# Redesigning a minibinder for a mycobacterial ester cyclase

The target was an ester cyclase from the Mycobacteriaceae, possibly just one domain of it.

Target sequence: MASTRAELEDLYRRYLNACNDHDIDRMSTFYSGAIRVNDSPMPPGAVAEQFAPIFAAFPDWRWEVRGLAIDGDLISLRFEVGGTHLGTFAGVPGTNRRVSIPEFTIYRVEDQLFADVWDLSDMTSLLAQISH

The starting binder, 94 residues long: MLDRELRRRLRRARRELRELIENADNLDVELLLRVRDETIEVFDEASRAGLDVEDVVEVMRRLWRFMVKQGLGPEFFSQGPSRARAELMAKVFA

Predicted structure:
């Protein structure tokens, strides 16, 4: 059964709130058991696990929506993401620098769960911002 | 031949992964990604040849855990041909 645009907007709003609350357990409830991330199958627990080191290094990490488009079962997001580098990230101890990078994500929704996530963030820029 | 070459490549990848883990406080991200790519290639070649891939899967499982701990899990999935990577990761998470 296909979701309406309004249902997808509500689903995404609830997911984004979980993300910005850094509530990894709540985030994981949005993932299909068969979720694929960038075309690789990944159990919901492993998807959620990826966020823990990011939140530990940047306790104020936040997704700011800059664009949203919904077409059929796809939710497409353009974000500005960032935070303050307070903990170790990629081997670099906290620098107190604020970082900000673009991130693009496309979600495919099936049965009110994320079944595919295609994600790209400018990690090269992030690493450059915390160098020195 | 094929078995011997693939074993040498996997042994090198395992050694380089150990070095990356031991030097996590001065992480060489480019080497990490090259180890990822080589491990995927060894998997693809071994899988196509019908060889036992369990040792390759275990190297990738260790690499995945290490990359996530560094905050680089998303970078792990953003590059390279998706079919061999997806097959390998399915086994990593099985």
């Amino acid at each position: 059964m296909a979701s309406t645009r309004a249902e997808l907007e509500d689903l995404y709003r609830r997911y984004l709130n979980a993300c910005n609350d850094h509530d990894i357990d709540r985030m994981s409830t949005f993932y299909s058991g068969a979720i694929r991330v960038n075309d690789s199958p990944m159990p919901p627990g492993a998807v959620a696990e990826q966020f823990a080191p990011i939140f530990a290094a940047f306790p104020d990490w936040r997704w700011e929506v800059r664009g949203l488009a919904i077409d059929g079962d796809l939710i497409s997001l353009r974000f500005e993401v960032g935070g303050t580098h307070l903990g170790t990230f990629a081997g670099v101890p906290g620098t107190n620098r604020r970082v900000s990078i673009p991130e693009f994500t496309i979600y495919r929704v099936e049965d009110q769960l994320f079944a595919d996530v295609w994600d790209l963030s400018d990690m090269t820029s992030l690493l450059a911002q915390i160098s020195h | 031949m094929l078995d011997r070459e693939l074993r040498r490549r996997l042994r090198r990848a395992r050694r380089e992964l150990r070095e990356l883990i031991e030097n996590a406080d001065n992480l060489d991200v480019e080497l990490l990604l090259r180890v990822r790519d080589e491990t995927i290639e060894v998997f693809d070649e071994a899988s196509r040849a019908g060889l036992d891939v369990e040792d390759v899967v275990e190297v990738m499982r260790r690499l995945w855990r290490f990359m996530v701990k560094q905050g680089l899990g998303p970078e792990f999935f953003s590059q390279g041909p998706s079919r061999a990577r997806a097959e390998l990761m399915a086994k990593v998470f099985a």

The site took in the target's N38–P43 loop, helical residues A46, Q50 and M123, and a second loop at A90. Every structure and binding outcome here came from a prediction model, and nothing was measured in an assay. A script chose the substitutions, and each mutant was compared with the parent sequence, meaning the best design up to that point. Substitutions are always in the binder, and I will flag target residues as such.

## R85->L and A90->L

We began in binder helix 4, where R85 hydrogen-bonded to the backbone of target N38 and A90 grazed target P41. What this pair did, basically, was sharply reduce predicted binding. No reliable pose emerged. Leucine's side chain cannot make that hydrogen bond, which may have mattered.

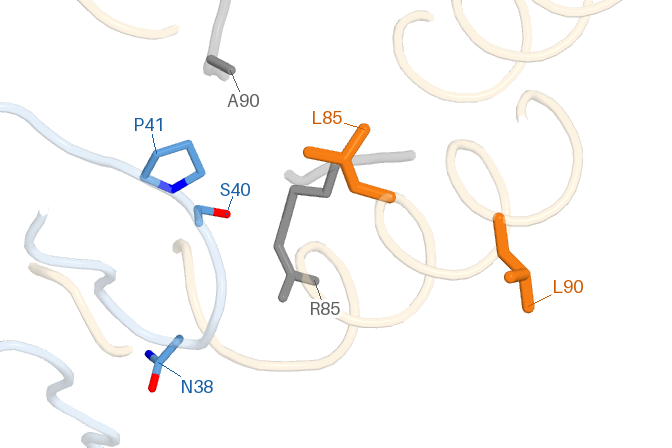
R85->L and A90->L overlaid on the parent's pose near target N38, S40 and P41, with old side chains gray, new ones orange and target residues blue. The close-ups each come from a single predicted structure, whose polar contacts are dashed; the text counts only contacts that most of the models share.

## A24->W, F77->M, M89->Q and A90->M

Binder M89 rested on target S40, A24 and A90 brushed target G91 and P41, and F77 had no steady partner. This mutant's predicted affinity, against the parent sequence, was far lower. The model could not place it with confidence, so I cannot single out a cause.

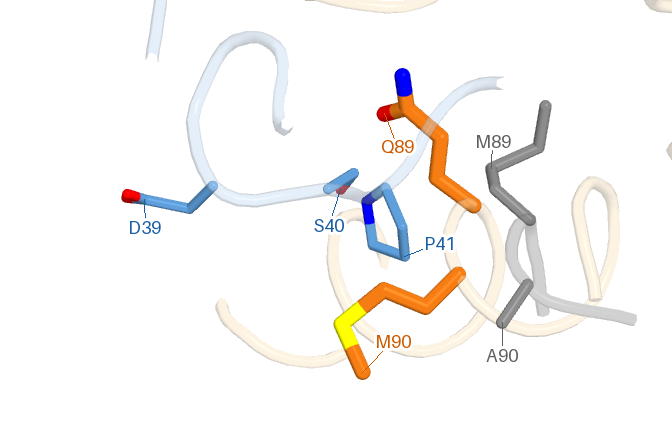
M89->Q and A90->M beside target D39, S40 and P41.

## L27->Y, S78->D, A86->M and M89->L

Binder L27 lay against target A90, and M89 against target S40. S78 skimmed target N38, and A86 the surrounding loop. In the model, these substitutions appeared to compromise binding badly. The pose was uncertain, leaving crowding by the longer M86 as only a guess.

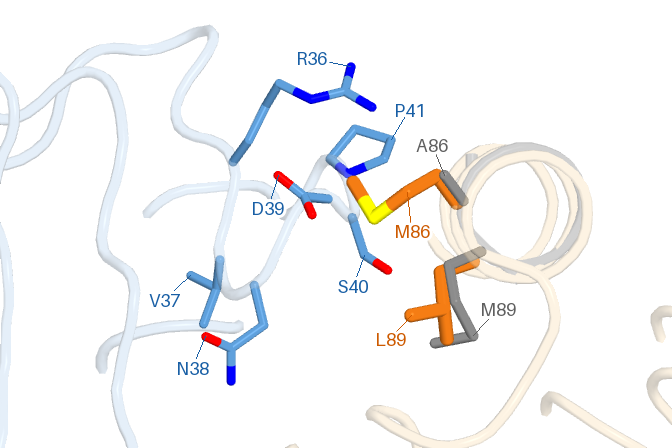
A86->M and M89->L overlaid on the parent's pose along target R36 to P41.

## F77->W and F93->Y

Binder F77 had no regular contact, whereas F93 covered target M42, P43 and A46. I flagged this mutant as probably much looser than the parent sequence, going by the prediction. W77 just reached target Q50, and Y93 shifted onto target S40 and M42. The R85 hydrogen bond and M89 packing both disappeared. Perhaps the added hydroxyl suited that nonpolar patch poorly, though the tryptophan could also have been responsible.

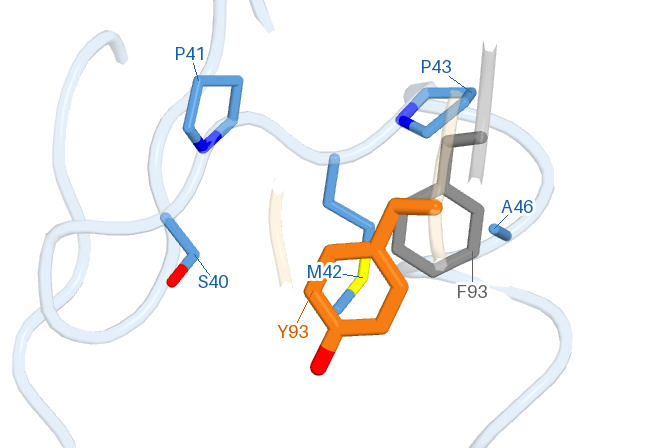
F93->Y with target S40, P41, M42, P43 and A46.

## Q70->M and Q79->Y

Binder Q70, in helix 3, shared a backbone-to-backbone hydrogen bond with target A90, while loop residue Q79 touched nothing consistently. What these two did was boost predicted binding. M70 kept the bond and also packed against that alanine, and Y79 found no steady partner. A nonpolar side chain beside a methyl group plausibly helped, although it was never tested alone. Both substitutions were carried forward.

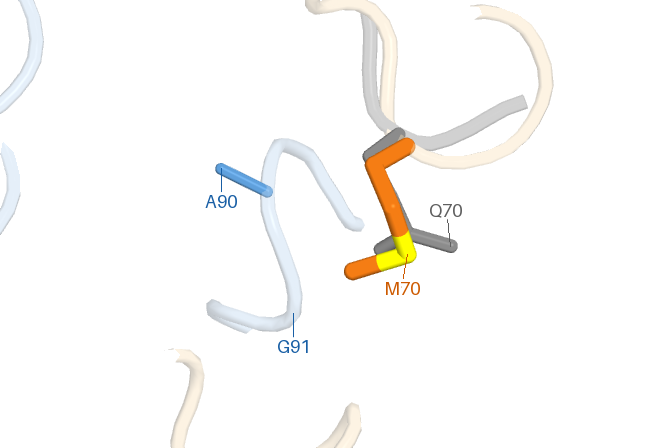
Q70->M beside target A90 and G91.

## P74->A, F77->R, A90->L and F93->Y

In the new parent sequence, P74 leaned on target Q50. F77 now lay on target N38, S40 and M42, its backbone hydrogen-bonded to N38. Binder A90 grazed target P41, and F93 still covered its nonpolar patch. Computed affinity came out far below the parent's. There was no dependable pose, but disturbing three packing residues together may have been too much.

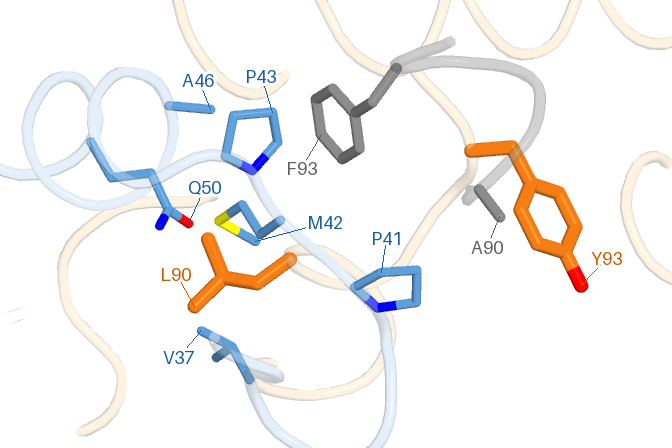
F93->Y and A90->L overlaid on the parent's pose near target P41, M42, P43 and A46.

## M89->N and A90->Y

These helix 4 neighbours made only glancing contact, with target S40 and P41 respectively. According to the model, replacing them appeared to weaken binding severely. No trustworthy pose resulted, and such light original contacts did not explain the drop.

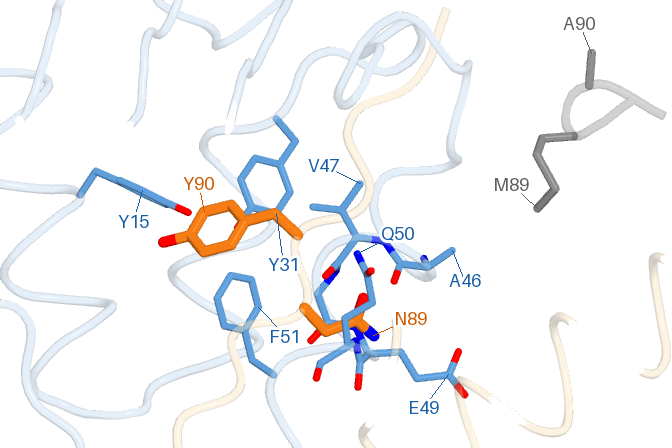
A90->Y and M89->N overlaid on the parent's pose, with target Y15, Y31 and A46 to F51.

## L27->N, E75->P, R85->K and A90->Y

Binder L27 and E75 packed against target A90 and M123, R85 bonded to the target N38 backbone, and binder A90 brushed target P41. I marked this one as likely far looser than the parent sequence in the computation. Its placement was unresolved. Proline may have distorted the binder loop, or the shorter lysine may have missed the bond.

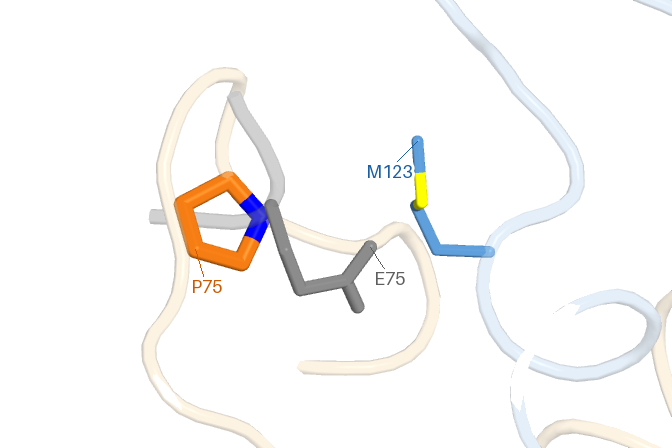
E75->P next to target M123.

## E75->D and A86->T

Binder E75 sat against target M123, and A86 lightly touched target R36, D39, S40 and P41. What these substitutions did, essentially, was leave predicted binding as it was. D75 and T86 kept the same contacts, presumably because both changes were modest. The parent sequence stayed.

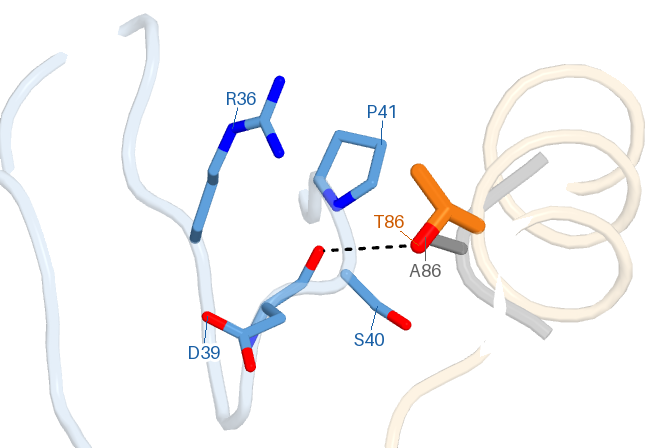
A86->T with target R36, D39, S40 and P41.

## W64->Y, P74->E, R85->Y and A86->G

Binder W64 packed on target M42 and Q50, P74 also met Q50, R85 held the target N38 backbone, and A86 skimmed that loop. Relative to the parent sequence, modelled affinity was much lower. Y64 and the E74 backbone both hydrogen-bonded to target Q50, and F76 replaced E75 against target M123. But Y85 and G86 hardly reached the target loop. The new bonds apparently did not repay the lost packing and arginine bond, and glycine may have loosened the helix.

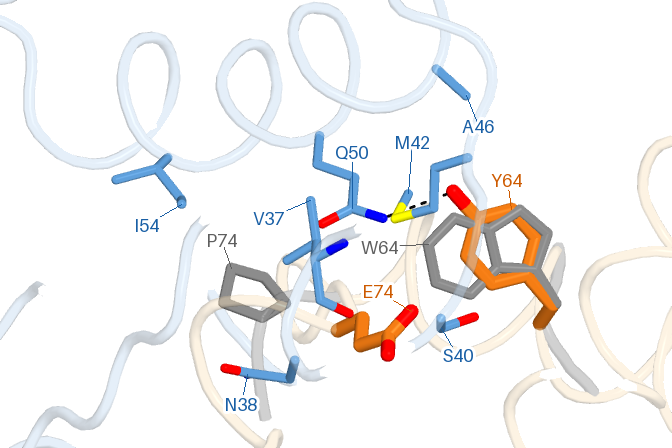
P74->E and W64->Y near target N38, M42, A46 and Q50.

## G71->E and R85->L

Binder G71, in a loop, just touched target P53, I54 and F89, while R85 made its usual bond to target N38. The calculation suggested that this pair seriously compromised binding, and it offered no credible pose. Every mutant lacking R85 had fared poorly, hinting that its bond mattered, though each carried other substitutions.

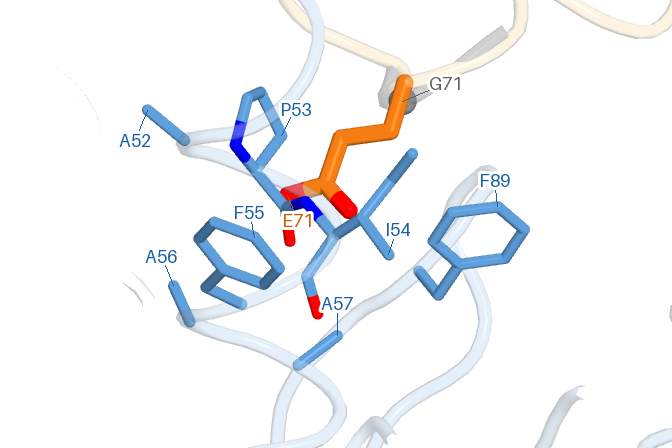
G71->E overlaid on the parent's pose near target P53, I54 and F89.

## F77->H and F93->A

Both binder phenylalanines met target M42, with F77 also on target N38 and S40, and F93 on target P43 and A46. My flag here, from the prediction, was probably far looser than the parent sequence. The binding geometry remained unclear, but a polar ring and a lone methyl would supply much less hydrophobic surface.

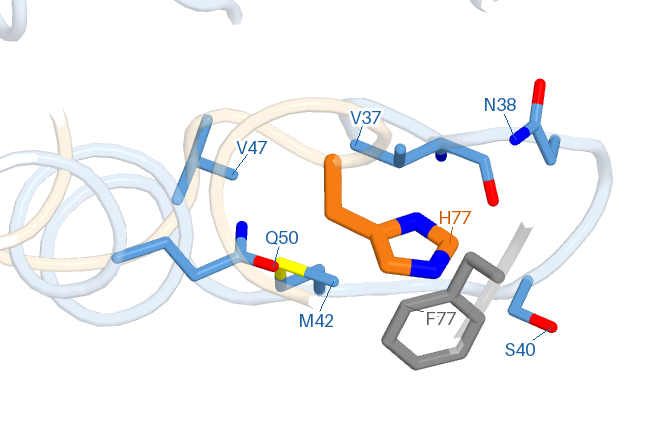
F77->H overlaid on the parent's pose near target N38, S40 and M42.

## P81->A and S82->T

In the binder loop before helix 4, P81 grazed target D39 and S82 had no stable contact. What this pair did was cut predicted binding drastically. The model settled on no convincing pose. The contacts offered no explanation, though proline may have helped shape the loop.

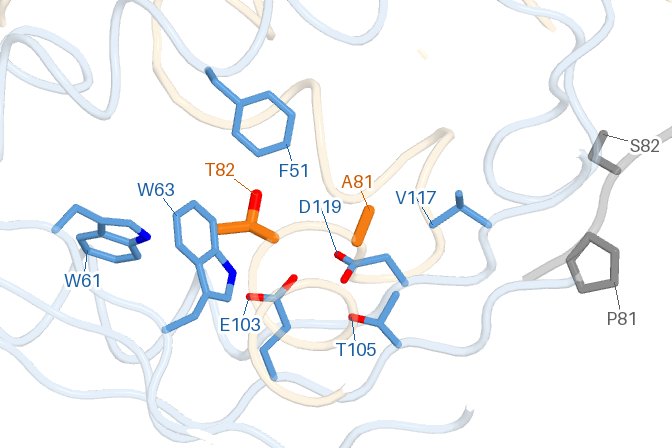
P81->A and S82->T overlaid on the parent's pose, with target F51, W61, W63, E103 and D119.

## F77->N and A90->F

Binder F77 lay across target N38, S40 and M42, and binder A90 was at the edge of target P41. Expected affinity was far lower than for the parent sequence. Without a firm pose, I could not separate the loss of one ring from the arrival of another.

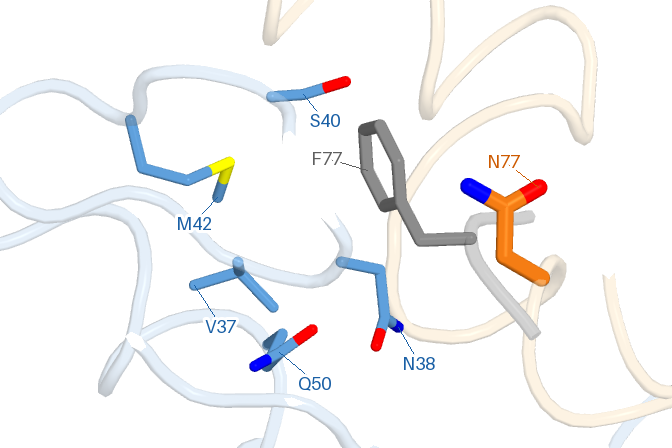
F77->N with target V37, N38, S40, M42 and Q50.

## W64->H and A90->V

Binder W64, in helix 3, rested on target M42 and Q50, and binder A90 brushed target P41. In the modelling, these substitutions appeared to damage binding heavily. The pose was again doubtful. Histidine, like tyrosine earlier, may have offered too little of tryptophan's broad face.

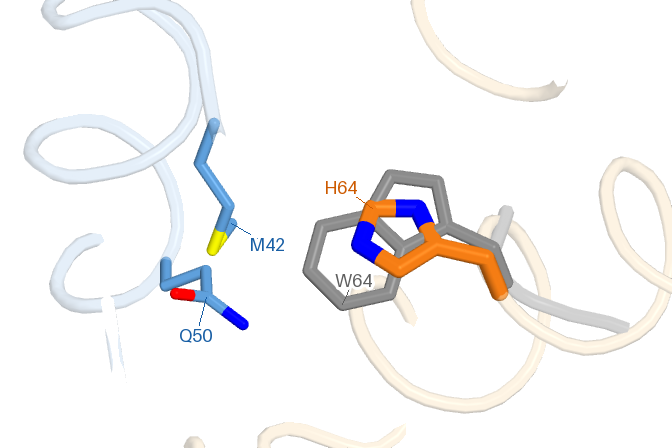
W64->H beside target M42 and Q50.

## E75->R and S78->D

Binder loop residue E75 packed on target M123, and S78 lightly touched target N38, D119 and L120. I flagged this mutant as probably tighter than the parent sequence, as predicted.

R75 formed salt bridges with target strand residues E103 and D119, hydrogen-bonded to target Y107 and, through its backbone, to Q50, and packed among target V37, Q50, F51, V117 and D119. D78 made a backbone hydrogen bond to target N38. Binder F76 settled onto target Q50, F51 and I54, while W64 left Q50 and L72 left target M123.

A long, positive side chain probably reached an acidic pocket that would repel glutamate or aspartate. Arginine was not tested alone, however, and S78->D had also appeared in an earlier, poorly ranked mutant. Both were carried forward.

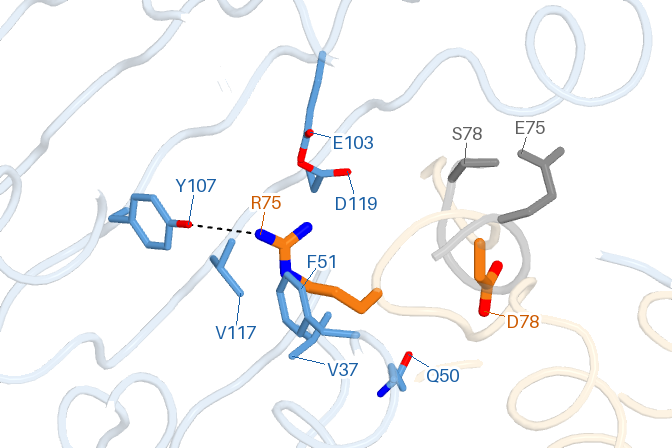
E75->R and S78->D, with the old binder overlaid on the new pose, near target Q50, F51, E103, Y107 and D119.

## E5->D, V59->F, M89->F and A90->E

Binder E5 and V59, in helices 1 and 3, had no steady target contacts. M89 packed on target S40, and binder A90 now sat against target P41. What these four did together was raise predicted binding.

Binder F89 covered target S40 and P41, and E90 kept the P41 contact while forming a salt bridge with target R36. D5 and F59 stayed off the interface. R75 lost target Y107 and V117, and L72 lost target F89. Since larger uncharged residues at binder position 90 had all appeared in poor mutants, complementary charge may have counted here, although the parent had changed too. All four were carried forward.

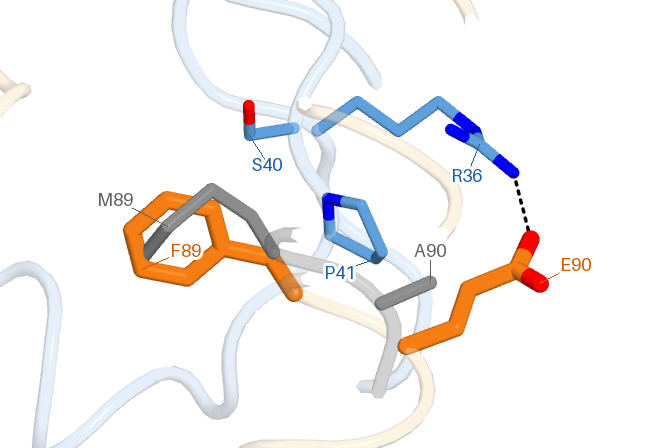
M89->F and A90->E with target R36, S40 and P41.

## D25->S and F89->M

Binder D25 grazed target G91, and binder F89 spanned target S40 and P41. Predicted affinity, versus the parent sequence, was lower. S25 kept its faint contact, but M89 packed only on target S40, and E90 lost its salt bridge. That suggested the ring helped seat helix 4, though D25->S could have contributed. Neither substitution was kept.

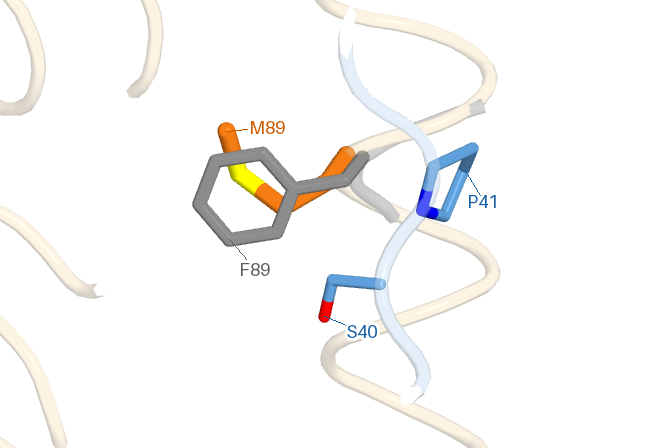
F89->M beside target S40 and P41.

## The resulting design

The best design carried E5->D, V59->F, Q70->M, E75->R, S78->D, Q79->Y, M89->F and A90->E. It ranked far above the start, with a confidently predicted interface.

Final sequence: MLDRDLRRRLRRARRELRELIENADNLDVELLLRVRDETIEVFDEASRAGLDVEDVVEFMRRLWRFMVKMGLGPRFFDYGPSRARAELFEKVFA

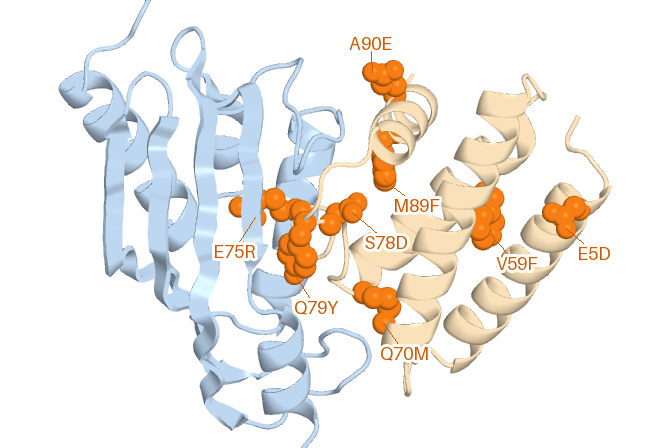
The final complex, with the target pale blue, the binder pale orange and side chains that differ from the start as orange spheres.

## What this target wants from a binder

The predictions favored an arginine at binder position 75, reaching target E103 and D119, with large nonpolar neighbours: F76 on target F51 and I54, and F77, which ended up on target M123 and L127. Binder M70 and Y79 added packing and hydrogen bonds to the target backbone, at A90 and S121 respectively.

Along the target's R36–P43 loop, they favored R85 for hydrogen bonds to N38 and S40, phenylalanines at binder positions 89 and 93 over the two prolines and M42, and a glutamate at 90 facing R36.

They disfavored mutants that replaced binder W64, F77, R85 or F93, put a larger uncharged residue at 90, or altered the P81–S82 pair. Because substitutions always came in groups, those cautions apply more firmly to the combinations than to any single residue.